Substitutions in an antibody Fv modelled against a helix-turn-helix regulator

An aspartate projecting from a helix, paired in the starting model with positive side chains from both antibody chains, marked the site on the target, a helix-turn-helix transcriptional regulator from Alphaproteobacteria. All structures and binding outcomes described here came from computational prediction, and none was measured.

Target sequence: MPKVADTSEHERDLGKLGDAIRARRQALKVSQEALADAAGINRTHMGEVERGKRNISFMSIVKIATAMDAKASDIIAEAGL

Starting Fv: VH: QVQLQESGPGLVKPSETLSLTCTVSGFSVSSSPVHWVRQAPGKGLEWLGVIFGLGEAKYNTPFTSRLTISVDTSKNQFSLKLSSVTAADTAVYYCARKRAFSLDHWGQGTLVTVSS VL: EIVLTQSPDFQSVTPKEKVTITCRASQSVEHLLHWYQQKPDQSPKLLIKHASTLESGIPSRFSGSGSGTDFTLTINSLEAEDAATYYCQQGHSRPGTFGQGTKLEIK

Modelled complex:
Amino acid sequence: MPKVADTSEHERDLGKLGDAIRARRQALKVSQEALADAAGINRTHMGEVERGKRNISFMSIVKIATAMDAKASDIIAEAGL
Amino acid sequence: QVQLQESGPGLVKPSETLSLTCTVSGFSVSSSPVHWVRQAPGKGLEWLGVIFGLGEAKYNTPFTSRLTISVDTSKNQFSLKLSSVTAADTAVYYCARKRAFSLDHWGQGTLVTVSS
Amino acid sequence: EIVLTQSPDFQSVTPKEKVTITCRASQSVEHLLHWYQQKPDQSPKLLIKHASTLESGIPSRFSGSGSGTDFTLTINSLEAEDAATYYCQQGHSRPGTFGQGTKLEIK
């Protein structure tokens, strides 16, 4: 069974992913609201994703990446994952 | 090469349902949102709604009770149905792909006339 | 809903002249303001995205500027083929509203 320490690793990984998404969004000069709209994601969820506070689904990562004209694999690589 | 093409009946009677299809090629229906926009004769552009790759749709507020937008991934097709139509729904209907936060490719449009 | 107001509604212009069309948003749309050209009996065509980025294949006589609430489309040396209706559209918030349009005709 996973231990509580695995929860800490999850939080670091979600933080890295959120940072990668935020970095690309900021480079495009697009607000969280506009990116959420383009990706078809709830605006509140978008903020949580970028802060690493939401365990985002793979399909949501694909939708966010597609909205930014990027591959999900590129975002994940940029996150160091 | 990205292409979108609208099709459907050109004439619809009042109170009936307007039904249109947007057939796409050059991109996956699951990868880019498709928007519907209409233009009444001599008038400006009116945004109707959007459908996202997993089938979730969002509608402009005045249309929420009458408008349904859907996708059939096996046919690379999007559909629009507008119920209880009146003469005010006479317009050219467009589908358009959204990429990079703008509508970069549009279909040719199809005129729908609502008349007895 | 964000209202976009264009000015002017109509302009009759002479070839080679500089033409300026403005778009004012009721609240900030940041730089997510796009311009489309629509010729008679044709679908709209994207000209400029993100306020100032020229779409591929669009002549360099077209340019855009602005951010926040005030935006401008400029045609630096008008050609006869530029006779069309021009629309701004904001991509910041749903519904992605359009301006009312500006019709340009050639004198």

Numbering is sequential along each chain, and residues labelled heavy-chain or light-chain belong to the antibody. At the outset, the aspartate, target D37, formed salt bridges with heavy-chain K98 and light-chain R94. Each mutant was made from, and compared with, the best design so far, termed the template.

Heavy-chain L54->E with light-chain G91->F left predicted affinity about the same. In CDR-H2, the leucine had rested against target M59, whereas the glutamate formed a salt bridge with target K63. Neither residue at light-chain 91, in CDR-L3, engaged the target steadily. The exchanged contacts may have offset each other, but the substitutions were not tested separately.

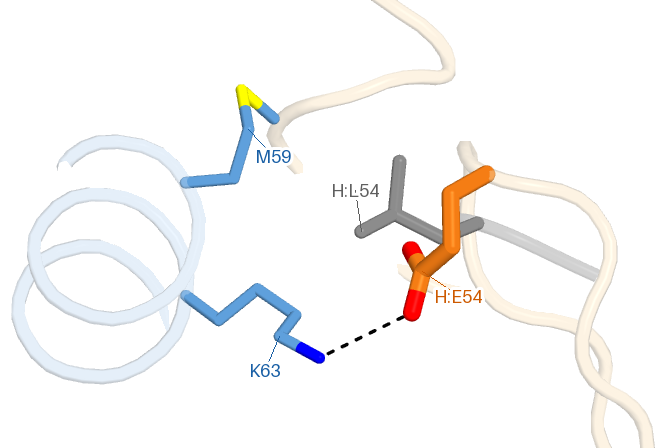
Heavy-chain L54->E near target M59 and K63, with the old side chain in gray, the new one in orange and target residues in blue. The close-ups each come from a single predicted structure, whose polar contacts are dashed; only those that persist from model to model count as bonds in the text.

Heavy-chain A100->Y, in CDR-H3, made no appreciable difference to computed binding. The alanine had only grazed target A67 and D69. The tyrosine could not be placed reliably, so its contacts offered no explanation.

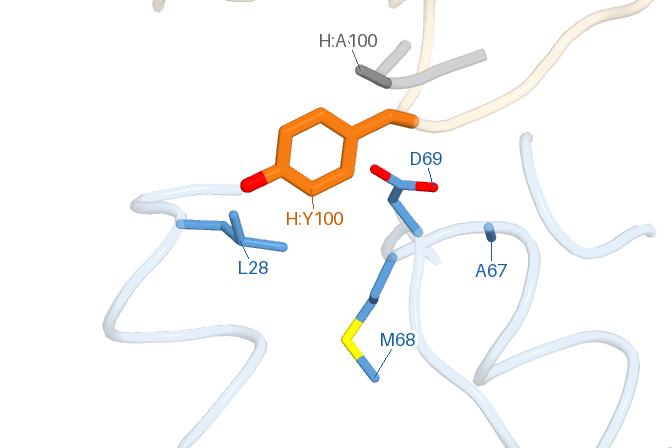
Heavy-chain A100->Y with target L28, A67, M68 and D69.

Heavy-chain G53->I was predicted to strengthen binding greatly. This CDR-H2 glycine had made no stable contact, while the isoleucine lay against V62, K63 and T66 on a target helix. A branched hydrocarbon side chain probably filled vacant space, covering the valine and the nonpolar parts of the lysine and threonine. This mutant became the template.

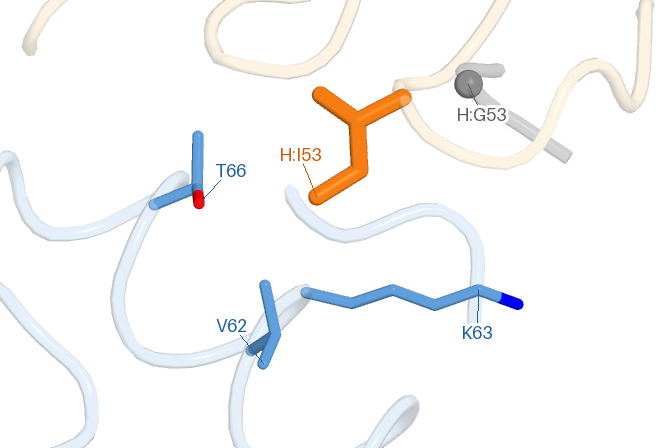
Heavy-chain G53->I beside target V62, K63 and T66.

With heavy-chain L54->D, computed binding rose sharply. The leucine now touched both M59 and K63 of the target, and the aspartate preserved that packing while adding a salt bridge to K63. The earlier glutamate had formed the bridge without the packing, suggesting that the benefit lay in having both, although that mutant also lacked heavy-chain I53 and carried a second substitution. The aspartate was carried forward.

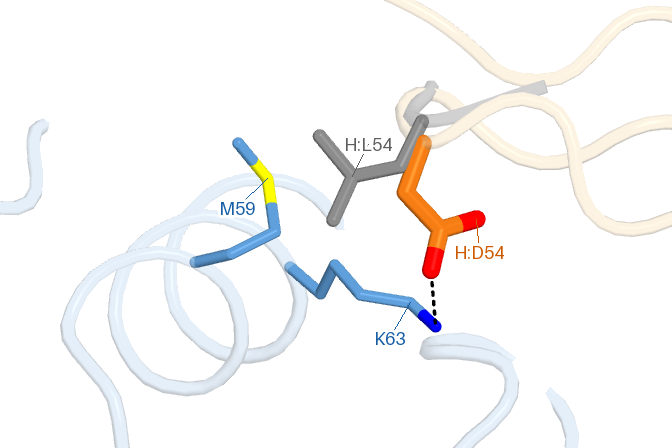
Heavy-chain L54->D with target M59 and K63.

Predicted affinity was essentially unchanged by light-chain H31->L in CDR-L1. The histidine had hydrogen-bonded to the backbone of target L28 and K29 and leaned on K29, and the leucine kept only the packing. Those hydrogen bonds apparently gave little net benefit, perhaps because water could replace them. The template was retained.

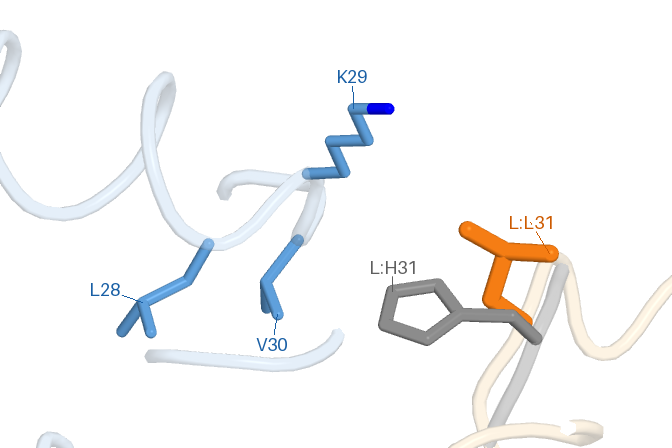
Light-chain H31->L near target L28, K29 and V30.

Light-chain L32->F, also in CDR-L1, lowered predicted affinity substantially. Both side chains sat against V30 in a target loop, so the contacts alone did not explain the loss. The larger, rigid ring may have fitted poorly in a space suited to leucine.

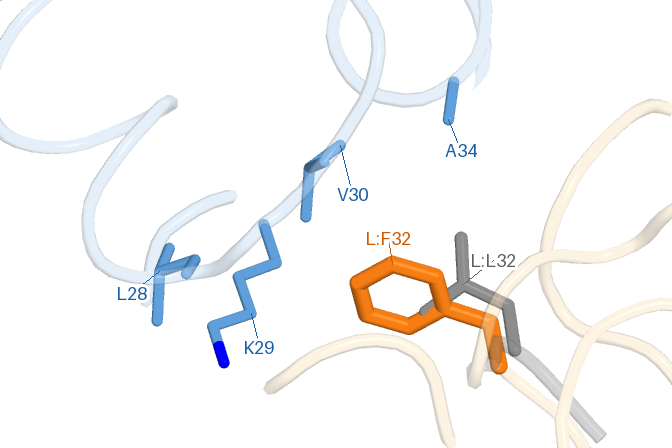
Light-chain L32->F among target L28, K29, V30 and A34.

After light-chain H92->R in CDR-L3, computed binding stayed about level. The histidine had contacted target E33 and A34, and the arginine packed against A34 alone. Despite the nearby glutamate, the new positive charge formed no salt bridge, and it was not adopted.

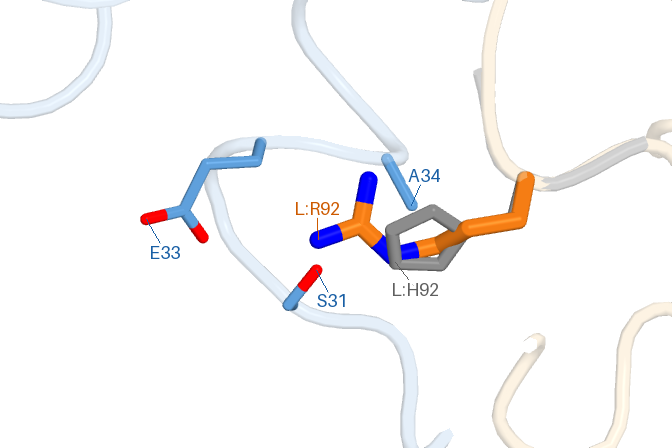
Light-chain H92->R alongside target S31, E33 and A34.

Heavy-chain F101->L was predicted to weaken binding. From CDR-H3, the phenylalanine had spanned target V30, L35 and A38, whereas the leucine reached only V30. This hydrophobic patch, running from a loop onto a helix, seemed to need the breadth of the ring.

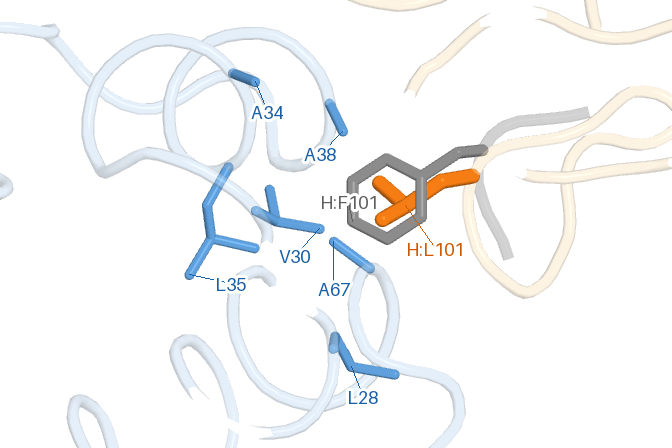
Heavy-chain F101->L with target residues including V30, L35 and A38.

Combining heavy-chain S31->R and D54->S sent computed binding steeply down. In CDR-H1, the serine had brushed target T66, and the arginine made only glancing contact with target V62, T66 and K71. Serine at heavy-chain 54 gave up the packing against target M59 and K63 along with the salt bridge, and a further bridge from heavy-chain E56 to K63 disappeared. Loss of charge pairing around that lysine was the likeliest cause, though the arginine could have contributed.

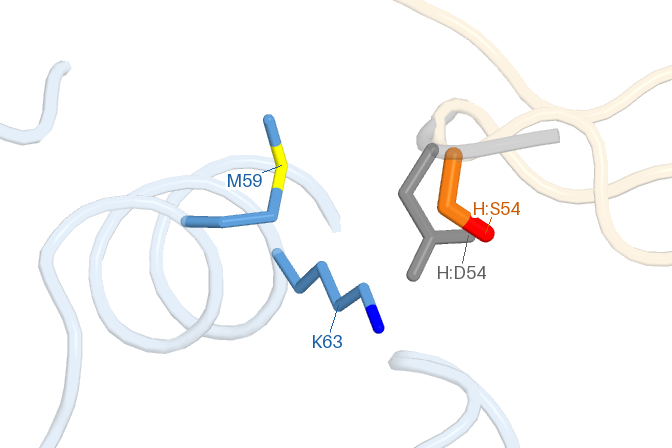
Heavy-chain D54->S near target M59 and K63.

Heavy-chain K98->R together with A100->L gave higher predicted affinity. In this template the CDR-H3 lysine no longer held any steady contact, whereas the arginine lay against target A38 and hydrogen-bonded to its backbone. The leucine extended to target L28, M68 and D69, where alanine had merely skirted A67 and D69. Either the hydrogen bond or the added nonpolar burial could have produced the gain, and both substitutions entered the template.

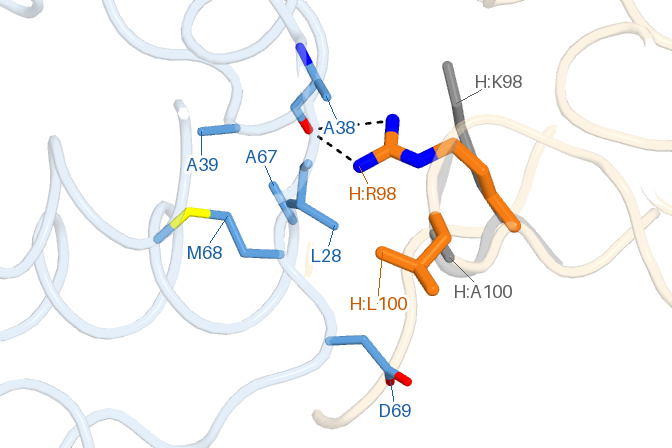
Heavy-chain K98->R and A100->L with target L28, A38, A39, A67, M68 and D69.

For heavy-chain S31->M with light-chain H92->V, predicted affinity was lower. The methionine, like the serine, scarcely reached target T66. The valine replaced the histidine's packing against target E33 and A34 with marginal contacts, and light-chain E30 lost its packing against target S31. A loosened light-chain edge was a plausible reason, but neither substitution was isolated.

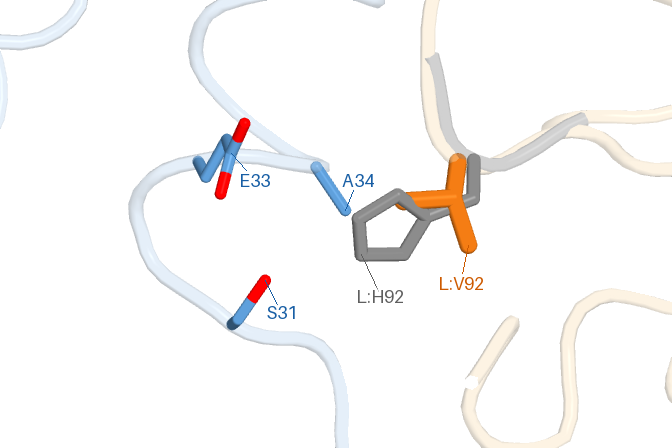
Light-chain H92->V beside target S31, E33 and A34.

Light-chain H31->N had little effect on computed binding and was not kept. The asparagine only skimmed target L28, K29 and V30, giving up the histidine's packing and backbone hydrogen bond at K29. As with the earlier leucine, the result suggested a tolerant position.

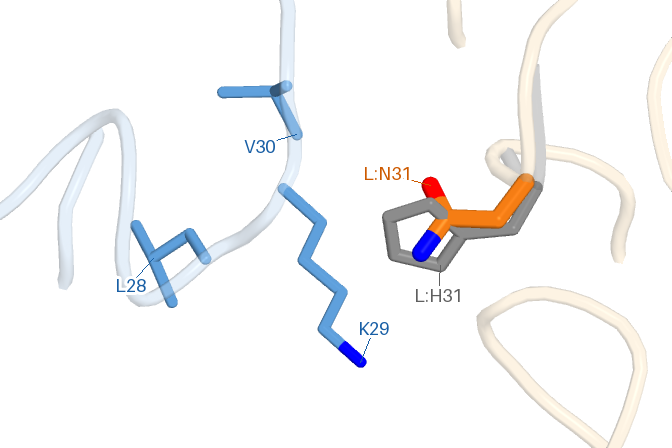
Light-chain H31->N with target L28, K29 and V30.

The heavy-chain P33->V mutant roughly matched the template in predicted affinity. This CDR-H1 proline had been at the limit of contact with target T66, and the valine made no lasting contact, so little appeared to be at stake. The proline stayed.

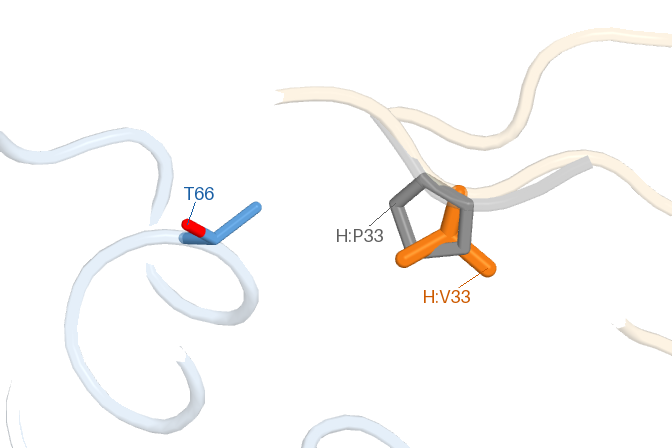
Heavy-chain P33->V near target T66.

Heavy-chain F52->L, in CDR-H2, was predicted neither to strengthen nor to weaken binding appreciably. The ring had covered target A39 and G40, which the leucine approached only loosely, and the bridge from heavy-chain E56 to target K63 was lost. The contacts did not reveal why these losses were tolerated. The template kept its phenylalanine.

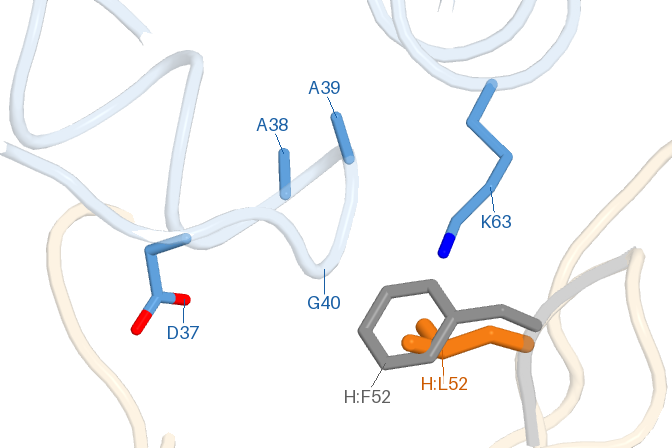
Heavy-chain F52->L among target D37, A38, A39, G40 and K63.

On introduction of light-chain S93->D, computed binding went down. The CDR-L3 serine had lightly touched target E33 and D37, and the aspartate remained just within reach of D37. Repulsion from this acidic stretch of helix was a reasonable explanation, since like charges need not pack closely to repel.

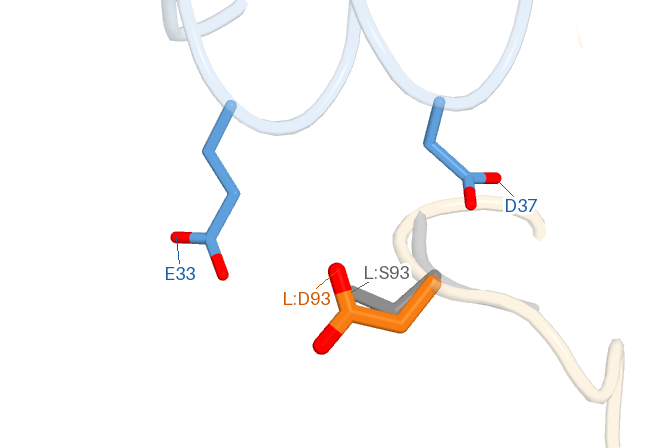
Light-chain S93->D alongside target E33 and D37.

Pairing heavy-chain S31->G with R99->K left predicted affinity much as it was. The glycine, like the serine, hardly met target T66. In CDR-H3, the lysine rested against target D69 without the arginine's salt bridge. Keeping a positive charge near that aspartate may have sufficed, and neither substitution was carried forward.

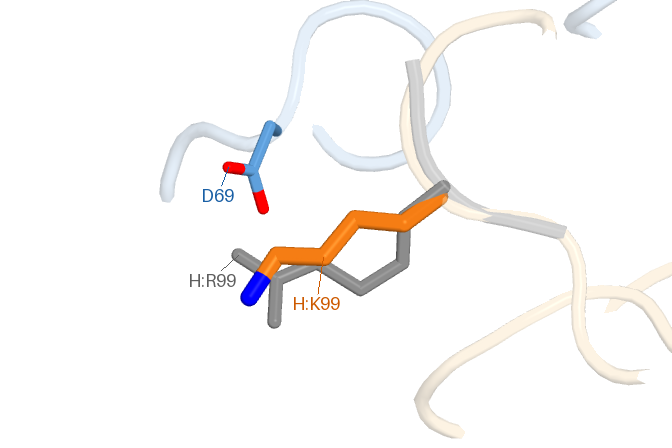
Heavy-chain R99->K with target D69.

Heavy-chain D54->W with light-chain E30->L was predicted to weaken binding severely. The tryptophan lay across target A39, G40 and K63, without the aspartate's salt bridge or M59 contact. Its bulk seemed to displace its neighbours, as heavy-chain F52 lost target A39 and heavy-chain I53 lost target V62 and K63. In CDR-L1, the leucine still touched target S31 but lacked the glutamate's hydrogen bonds to its side chain and backbone, although light-chain H92 gained a hydrogen bond to that serine. The damage could have arisen at either site or both.

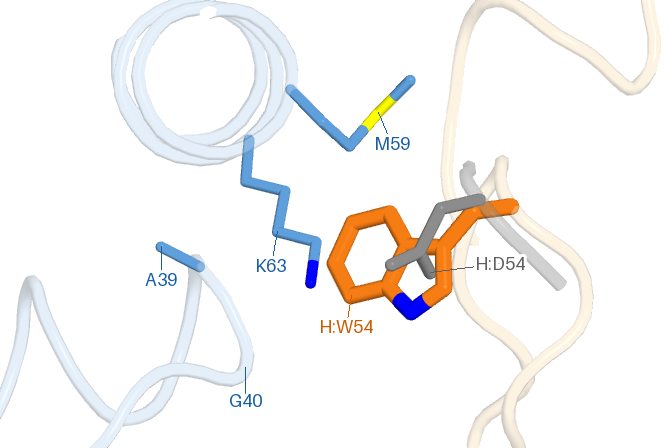
Heavy-chain D54->W among target A39, G40, M59 and K63.

Heavy-chain D54->Q plus E56->K reduced computed binding. Both CDR-H2 acids had formed salt bridges with target K63. The glutamine retained only the packing against target M59, and the new lysine found no stable partner. Replacing negative charges with a neutral and a positive side chain probably made the loop a poorer match for K63, though the share of each was unresolved.

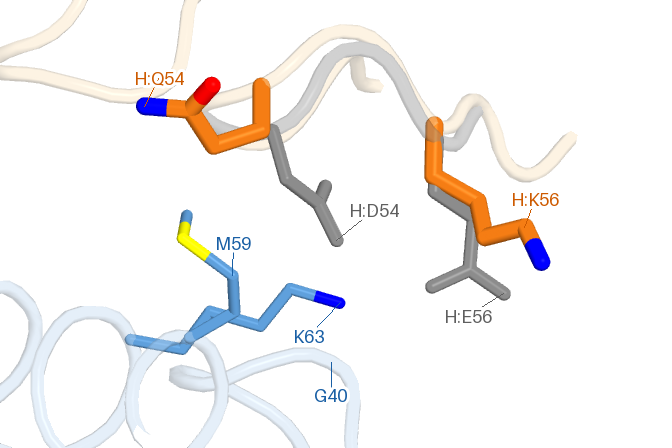
Heavy-chain D54->Q and E56->K with target G40, M59 and K63.

The best design overall carried heavy-chain G53->I, L54->D, K98->R and A100->L, with the light chain unaltered. Its predicted affinity was far higher than that of the starting Fv, and its interface was modelled with confidence.

Final Fv: VH: QVQLQESGPGLVKPSETLSLTCTVSGFSVSSSPVHWVRQAPGKGLEWLGVIFIDGEAKYNTPFTSRLTISVDTSKNQFSLKLSSVTAADTAVYYCARRRLFSLDHWGQGTLVTVSS VL: EIVLTQSPDFQSVTPKEKVTITCRASQSVEHLLHWYQQKPDQSPKLLIKHASTLESGIPSRFSGSGSGTDFTLTINSLEAEDAATYYCQQGHSRPGTFGQGTKLEIK

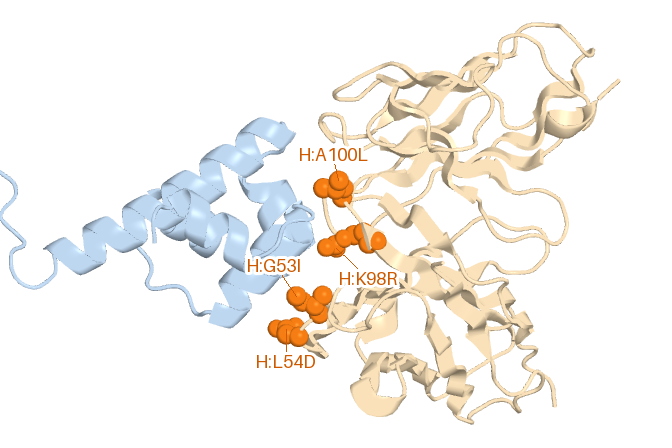
The whole final complex, with the target in pale blue, the Fv in pale orange and side chains that differ from the start as orange spheres.

Taken together, the predictions most clearly favored a CDR-H2 that matched the target helix around K63 in both shape and charge. That meant a branched hydrophobic residue at heavy-chain 53 and a short acid at 54, with heavy-chain E56 also pairing with the lysine. In CDR-H3 they favored an aromatic ring at heavy-chain 101 over target V30, L35 and A38 and, as a pair, arginine at heavy-chain 98 and leucine at 100. Leucine was preferred at light-chain 32, against target V30. Light-chain E30, H92 and R94 supplied contacts from target S31 to D37, although their individual worth was not established, while light-chain 31 and heavy-chain 33, 52 and 99 tolerated the replacements tried. The predictions argued against phenylalanine at light-chain 32, an acid at light-chain 93 and a smaller side chain at heavy-chain 101. On the evidence of double mutants, they also disfavored trading the acid at heavy-chain 54 for a neutral side chain, whether small or bulky.